# Designing a minibinder for adenylate cyclase

The target is adenylate cyclase from Gammaproteobacteria, possibly a single domain of it.

Target sequence: MYLYIETLKQRLDAINQLRVDRALAAMGPAFQQVYSLLPTLLHYHHPLMPGYLDGNVPKGICLFTPDETQQHYLNELELYRGMPPQESPKGELPITGVYSMGSTSSVGQSCSSDLDIWVCHQSWLDNEERQLLQRKCSLLESWAASLGVEVSFFLIDENRFRHNESGSLGGEDCGSTQHILLLDEFYRTAVRLAGKRILWNMVPCEEEEHYDDYVMSLYAQAY

Starting binder sequence: SIDFDKAIKSMEKKPGVDLETLKTPDGKRLIKLARKLSKEQGIPESEFPKFLSELYNLFYNDN

Computed backbone of the complex, before any changes:
Amino acid sequence: MYLYIETLKQRLDAINQLRVDRALAAMGPAFQQVYSLLPTLLHYHHPLMPGYLDGNVPKGICLFTPDETQQHYLNELELYRGMPPQESPKGELPITGVYSMGSTSSVGQSCSSDLDIWVCHQSWLDNEERQLLQRKCSLLESWAASLGVEVSFFLIDENRFRHNESGSLGGEDCGSTQHILLLDEFYRTAVRLAGKRILWNMVPCEEEEHYDDYVMSLYAQAY
Amino acid sequence: SIDFDKAIKSMEKKPGVDLETLKTPDGKRLIKLARKLSKEQGIPESEFPKFLSELYNLFYNDN
Repeated sequence: MYLYIETLKQRLDAINQLRVDRALAAMGPAFQQVYSLLPTLLHYHHPLMPGYLDGNVPKGICLFTPDETQQHYLNELELYRGMPPQESPKGELPITGVYSMGSTSSVGQSCSSDLDIWVCHQSWLDNEERQLLQRKCSLLESWAASLGVEVSFFLIDENRFRHNESGSLGGEDCGSTQHILLLDEFYRTAVRLAGKRILWNMVPCEEEEHYDDYVMSLYAQAY
Repeated sequence: SIDFDKAIKSMEKKPGVDLETLKTPDGKRLIKLARKLSKEQGIPESEFPKFLSELYNLFYNDN
């Protein structure tokens, strides 16, 4: 029993790493820097890092510790260079997952593609905290743009994420066919950059066998 | 065929398992996956609650 779960974990992590590696291989240096560093910049909140603003800005990603490459990019930031290692946030962390929608994997476009980043957050974030996190994401979009990288952030409540709803589209737009198709593309192509694993990563390996059930499930949850 | 309520109730005393998460469509997919995998692996019904809790931890609590 435990051995099978460990084998499944290794398979899921390997498939996700292959998707990360393919995305990175299709990117120039600036895109690679931004793609690798964005979860770290959401994990920390520091005056010398991109995305800083005053206030009680939500920080910290569940189940995440920056790796050696991410730490290298962080230390290359001009204003942050030479700073001591940051202590990871403690307690209940507000960000449950950070995912890349695979426009580079689904459309075959590499060097001109936008980075679509989904930031899933805890349902207990109040309106002020969500607005501060949204403002931080906008600052990170501006930082990426200064490096020639176009990033779009989509902030989604974890409860709506568990029901396969898009939080970025507002309350009245849930259930449209276009929104359901965007969610389907997300689940089929999503790459985990940090945080919790997505159940639907099991589907891409069996996509043709389960596609109709997958799509019908999204429709049922939307309305 | 799948008794979601029975599966969710079997998890009431499993540490780290949020029963409200299991009641969502996402949690019900996890239960379906656990049933499919437990059949394929020959896991006895008496061990299903432990198997489901370990699978839950993989997607919601693992590292």

Every structure and every effect on binding described here comes from computation, not experiment.

## Binder helices 2 and 3

Step 1 makes E20V and P25N, and as a result predicted affinity is gained. Binder P25 only rests against target H163, whereas N25 also hydrogen-bonds to its backbone, which proline cannot do. V20 merely grazes target N159. Salt bridges form from binder D26 and K32 to target R162 and E208, respectively, while binder T21 loses its hydrogen bond to R162 and binder D62 its bridge to target R197. Neither edit is tested alone, and both carry forward.

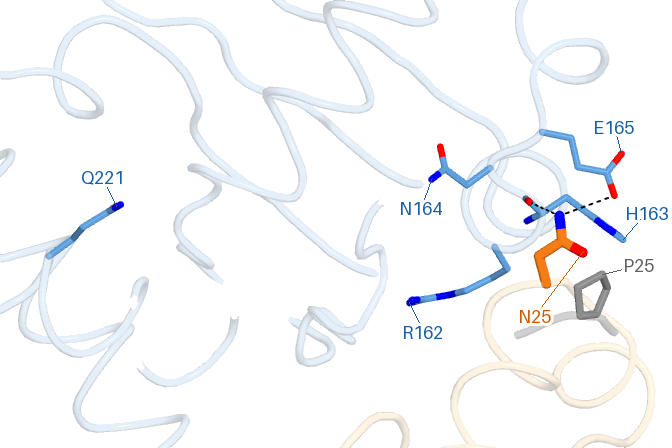
P25N near target R162, H163 and E165, with the old side chain gray, the new one orange and target residues blue. In every panel, a dashed line is a polar contact in that particular model; the text follows the consensus of the predictions, so the two can differ.

Step 2 combines R29I, K32I and L37K, giving a far weaker predicted binder than the best design so far. No reliable pose emerges. Binder R29 and K32 both pair with target E208, which isoleucine cannot do, and binder L37 lies against target Y4. Losing both charges may matter, but this step cannot separate the edits.

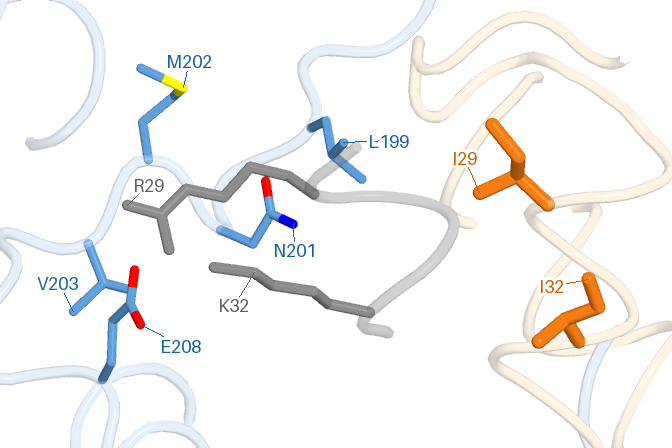
R29I and K32I, overlaid on the earlier pose, near target M202 and E208.

Step 3 tries D26E, and the modelled interaction is roughly preserved. Like aspartate, glutamate makes a salt bridge and a backbone hydrogen bond with target R162. Its extra length reaches target L199, but binder K32 loses its bridge to target E208. The edit is set aside.

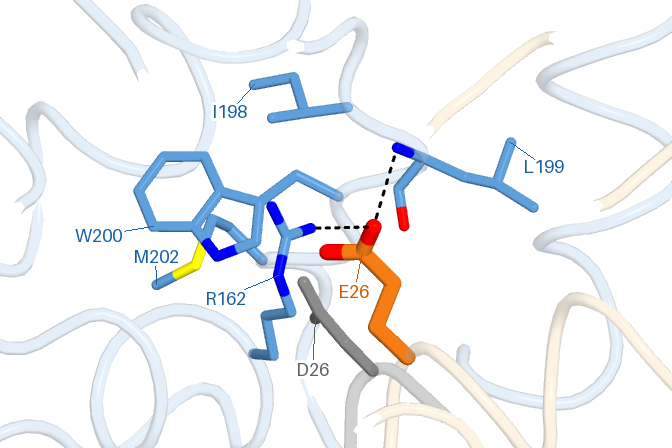
D26E beside target R162, L199 and W200.

Step 4 makes K32I alone, and predicted affinity is neither gained nor lost. The bridge to target E208 gives way to a faint contact with target Q221, and binder F59 picks up target M202. That bridge appears dispensable, and the best design so far stands.

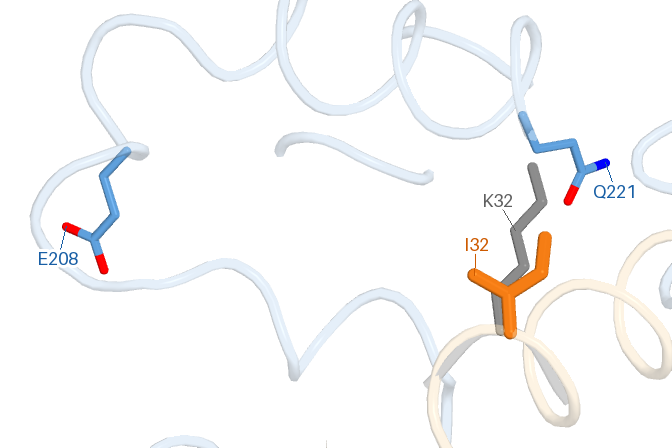
K32I with target E208 and Q221.

Step 5 joins D26E, L30M and K32I, producing a stronger predicted binder. Binder E26 keeps its hold on target R162 and adds a hydrogen bond to the backbone of target L199. M30 touches L199 less than leucine does, and I32 has no lasting contact. Since D26E and K32I are each neutral alone, the gain may come from L30M or from the combination. All three carry forward.

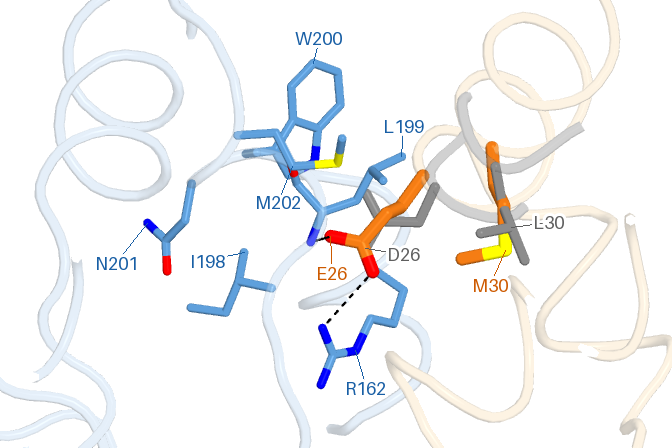
D26E and L30M near target R162, L199 and W200.

## Binder helix 4 and its neighbors

Step 6 introduces L58V, F59L and N61T, and the modelled interaction is greatly weakened. Binder L58 lies against target I5, L8, K9 and R197; the shorter valine gives up I5 and L8. Binder F59 reaches target L12 and I198, and leucine misses both. Position 61 only brushes target L63 either way. Although both smaller side chains gain target M202 and keep their hydrogen bonds to R197, they probably leave this hydrophobic patch underfilled.

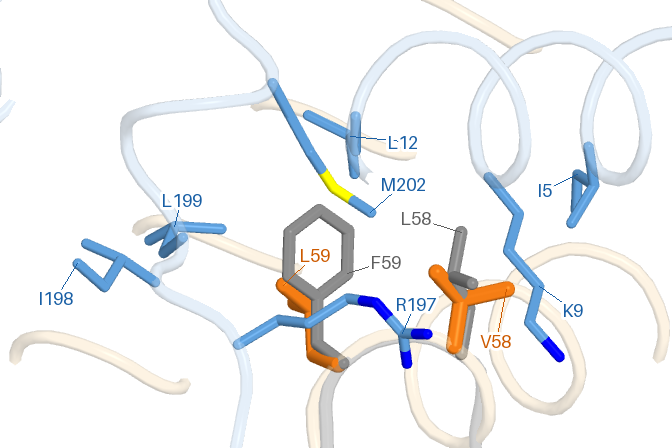
L58V and F59L among target I5, K9, L12, R197 and I198.

Step 7 makes N25P, F51L and N61I, and predicted affinity falls sharply, with no trustworthy pose. Proline cannot donate binder N25's hydrogen bond to target H163, and leucine lacks the ring that binder F51 sets against target Y2 and I5. Binder N61 has little contact to lose. The starting design tolerates P25, so proline alone may not explain the drop.

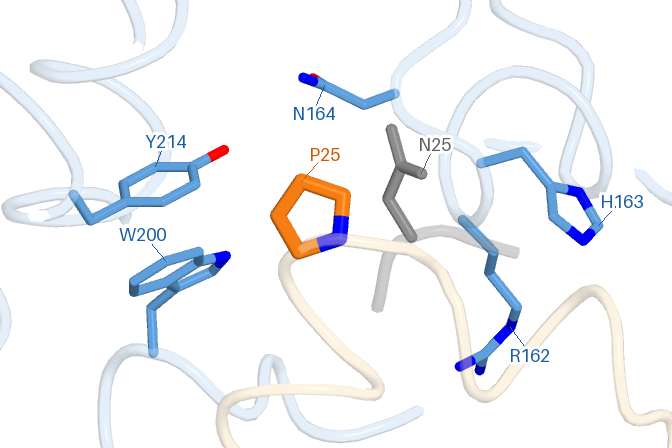
N25P near target R162 and H163.

Step 8 tests L58K alone, a far weaker predicted binder that finds no dependable pose. Lysine brings a positive charge to the spot where leucine meets hydrophobic target I5 and L8, flanked by the positive target residues K9 and R197. Lost packing and repulsion are both plausible causes.

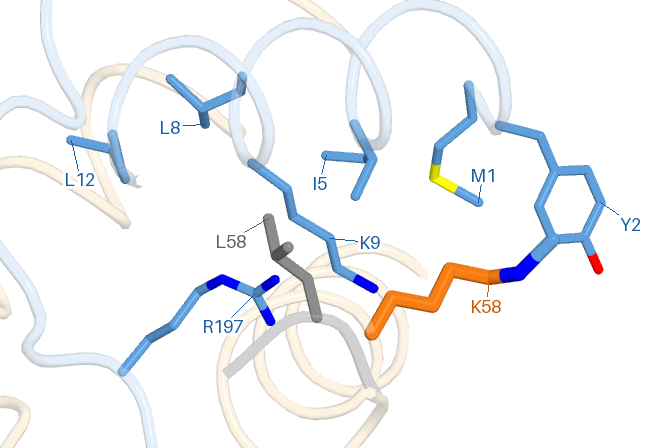
L58K among target I5, L8, K9 and R197.

Step 9 pairs L37R with L58K, and the modelled interaction is again greatly weakened, with no settled pose. L58K suffices for such a loss, so little is learned about arginine beside target Y4.

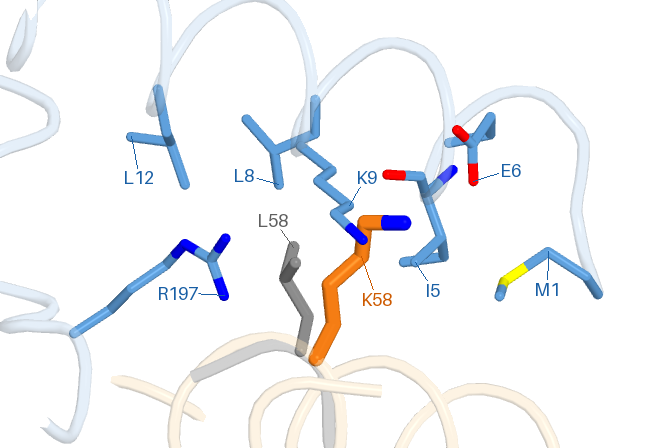
L58K, overlaid on the earlier pose, near target I5, L8, K9 and R197.

Step 10 makes E54V, and much predicted affinity is lost. Binder E54 contacts target M1 and Y2 and hydrogen-bonds to the Y2 backbone. Valine touches Y2 and target I5 but cannot make that bond, and binder L58 stops packing against target R197. This position seems to need a polar group that reaches the backbone.

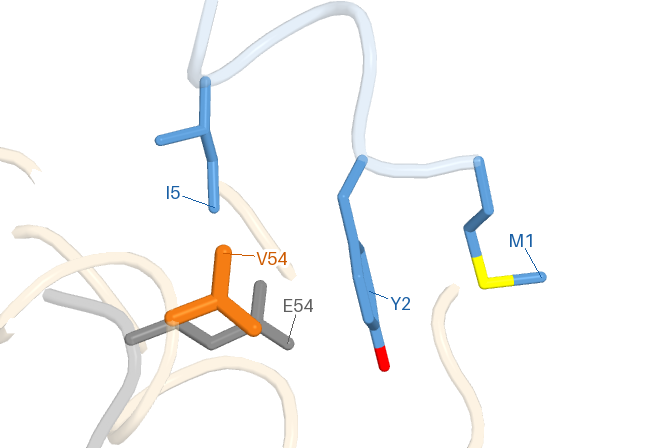
E54V beside target M1, Y2 and I5.

Step 11 combines Q41F, E47D and L58S, yielding a far weaker predicted binder with no credible pose. Binder Q41 rests on target Y4, and binder E47 hydrogen-bonds to target Y2, which the shorter aspartate may not reach. Small, polar serine is unlikely to replace leucine's packing at 58. That fits the other variants there, though the blame cannot be divided.

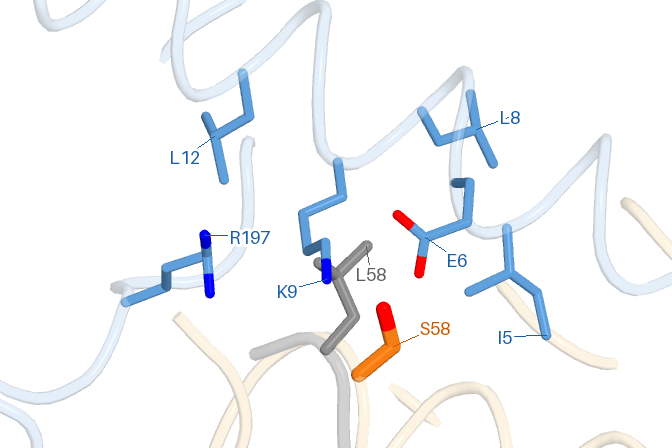
L58S near target I5, L8, K9 and R197.

## Around the edges of the interface

Step 12 tries L37K alone, and the modelled interaction is strengthened. Lysine's long carbon chain lies on target Y4, as leucine's side chain does. Binder F51 gains Y4, binder F59 gains target L8, and binder D62 bridges to target R197 again. A close approach of two negative charges, binder E40 and target D212, also disappears. These indirect changes may explain the gain, and L37K carries forward. With K32I also tolerated, R29I becomes the main suspect in step 2, although the backgrounds differ.

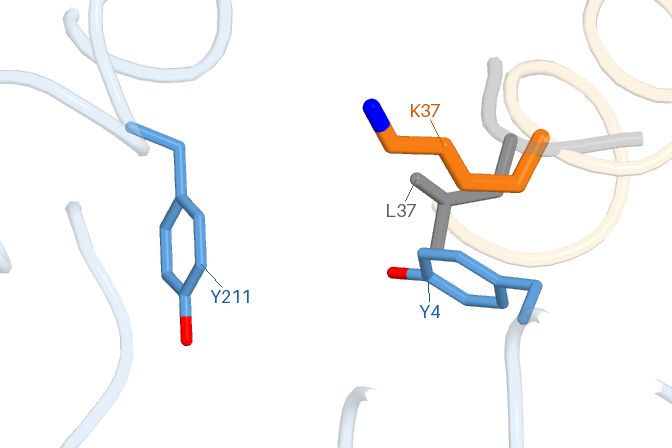
L37K with target Y4 and Y211.

Step 13 makes K23Y, N25M and E47I, and predicted affinity drops steeply, leaving no reliable pose. Binder K23 hardly meets target H163, but the other two edits remove side chains that hydrogen-bond: binder N25 to the H163 backbone and binder E47 to target Y2. Losing these polar anchors is a plausible cause.

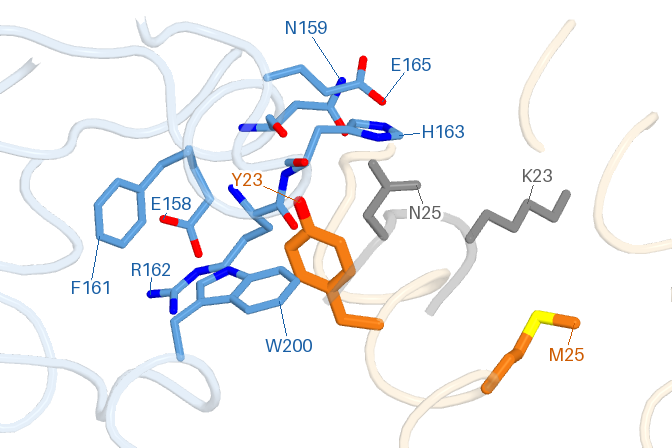
K23Y and N25M, overlaid on the earlier pose, near target R162, H163 and E165.

Step 14 combines E47I, K50R and F51I, a far weaker predicted binder whose placement is uncertain. All three original residues touch target Y2, and binder F51 also covers target Y4 and I5. Removing a hydrogen bond and an aromatic ring together probably undermines this patch, while the effect of the milder K50R is unknown.

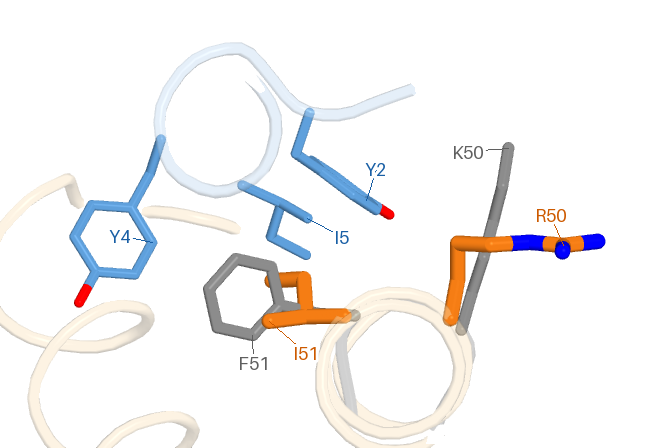
K50R and F51I, overlaid on the earlier pose, beside target Y2, Y4 and I5.

Step 15 makes K37E and N63G, and the modelled interaction is weakened. Binder E37 still rests on target Y4, but G63 loses N63's backbone hydrogen bond to target R197. Binder D62 loses its bridges to target K9 and R197, and binder E26 its bond to target L199. New contacts, including binder I2 and F4 on target Y219, evidently do not compensate. Glycine may loosen the tail, or the charge reversal may shift the pose.

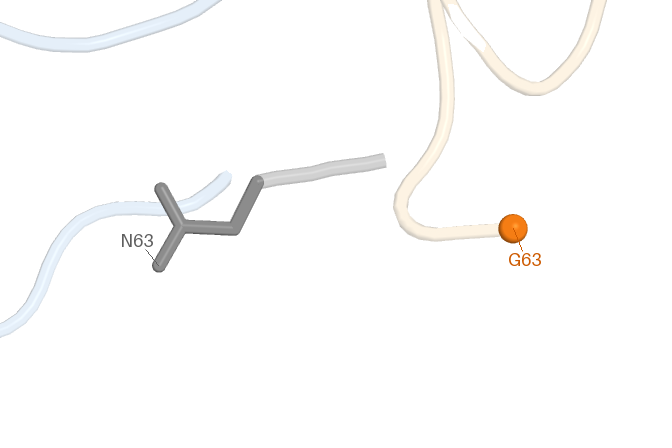
N63G, with the old binder overlaid on the new pose and no target residue near enough to draw.

## What the target wants

The best design overall comes from step 12 and carries E20V, P25N, D26E, L30M, K32I and L37K. It is predicted to bind far better than the start, in a confidently modelled pose.

Final binder sequence: SIDFDKAIKSMEKKPGVDLVTLKTNEGKRMIILARKKSKEQGIPESEFPKFLSELYNLFYNDN

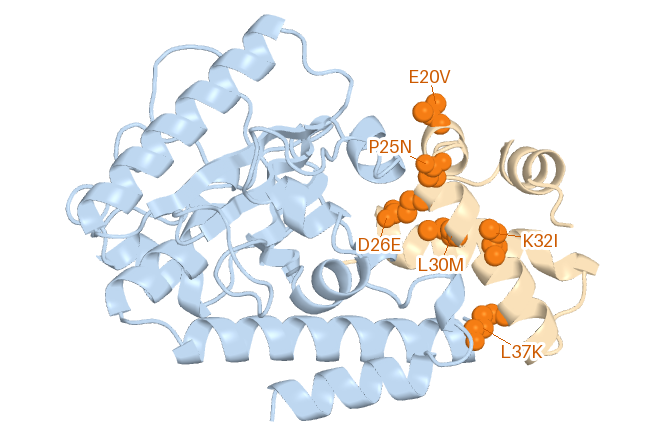
The final complex, with the target pale blue, the binder pale orange and side chains changed from the start as orange spheres.

The predictions favor a hydrophobic center: binder L58 and F59 against target I5, L8, L12, I198 and L199, with binder F51 on target Y2, Y4 and I5. The clearest single-edit evidence supports leucine at 58, glutamate at 54 for the target Y2 backbone, and lysine over leucine at 37.

Combined edits give more tentative support to the other polar anchors: binder N25 for target H163, an acid at 26 for target R162, R29 near target W200, E47 for target Y2, and the D62–N63 tail for target K9 and R197. Position 32 tolerates losing its charge.

The predictions argue against shrinking the central side chains, putting a positive charge at 58, or trading hydrogen-bonding side chains for hydrophobic ones at 54 and probably at 25 and 47.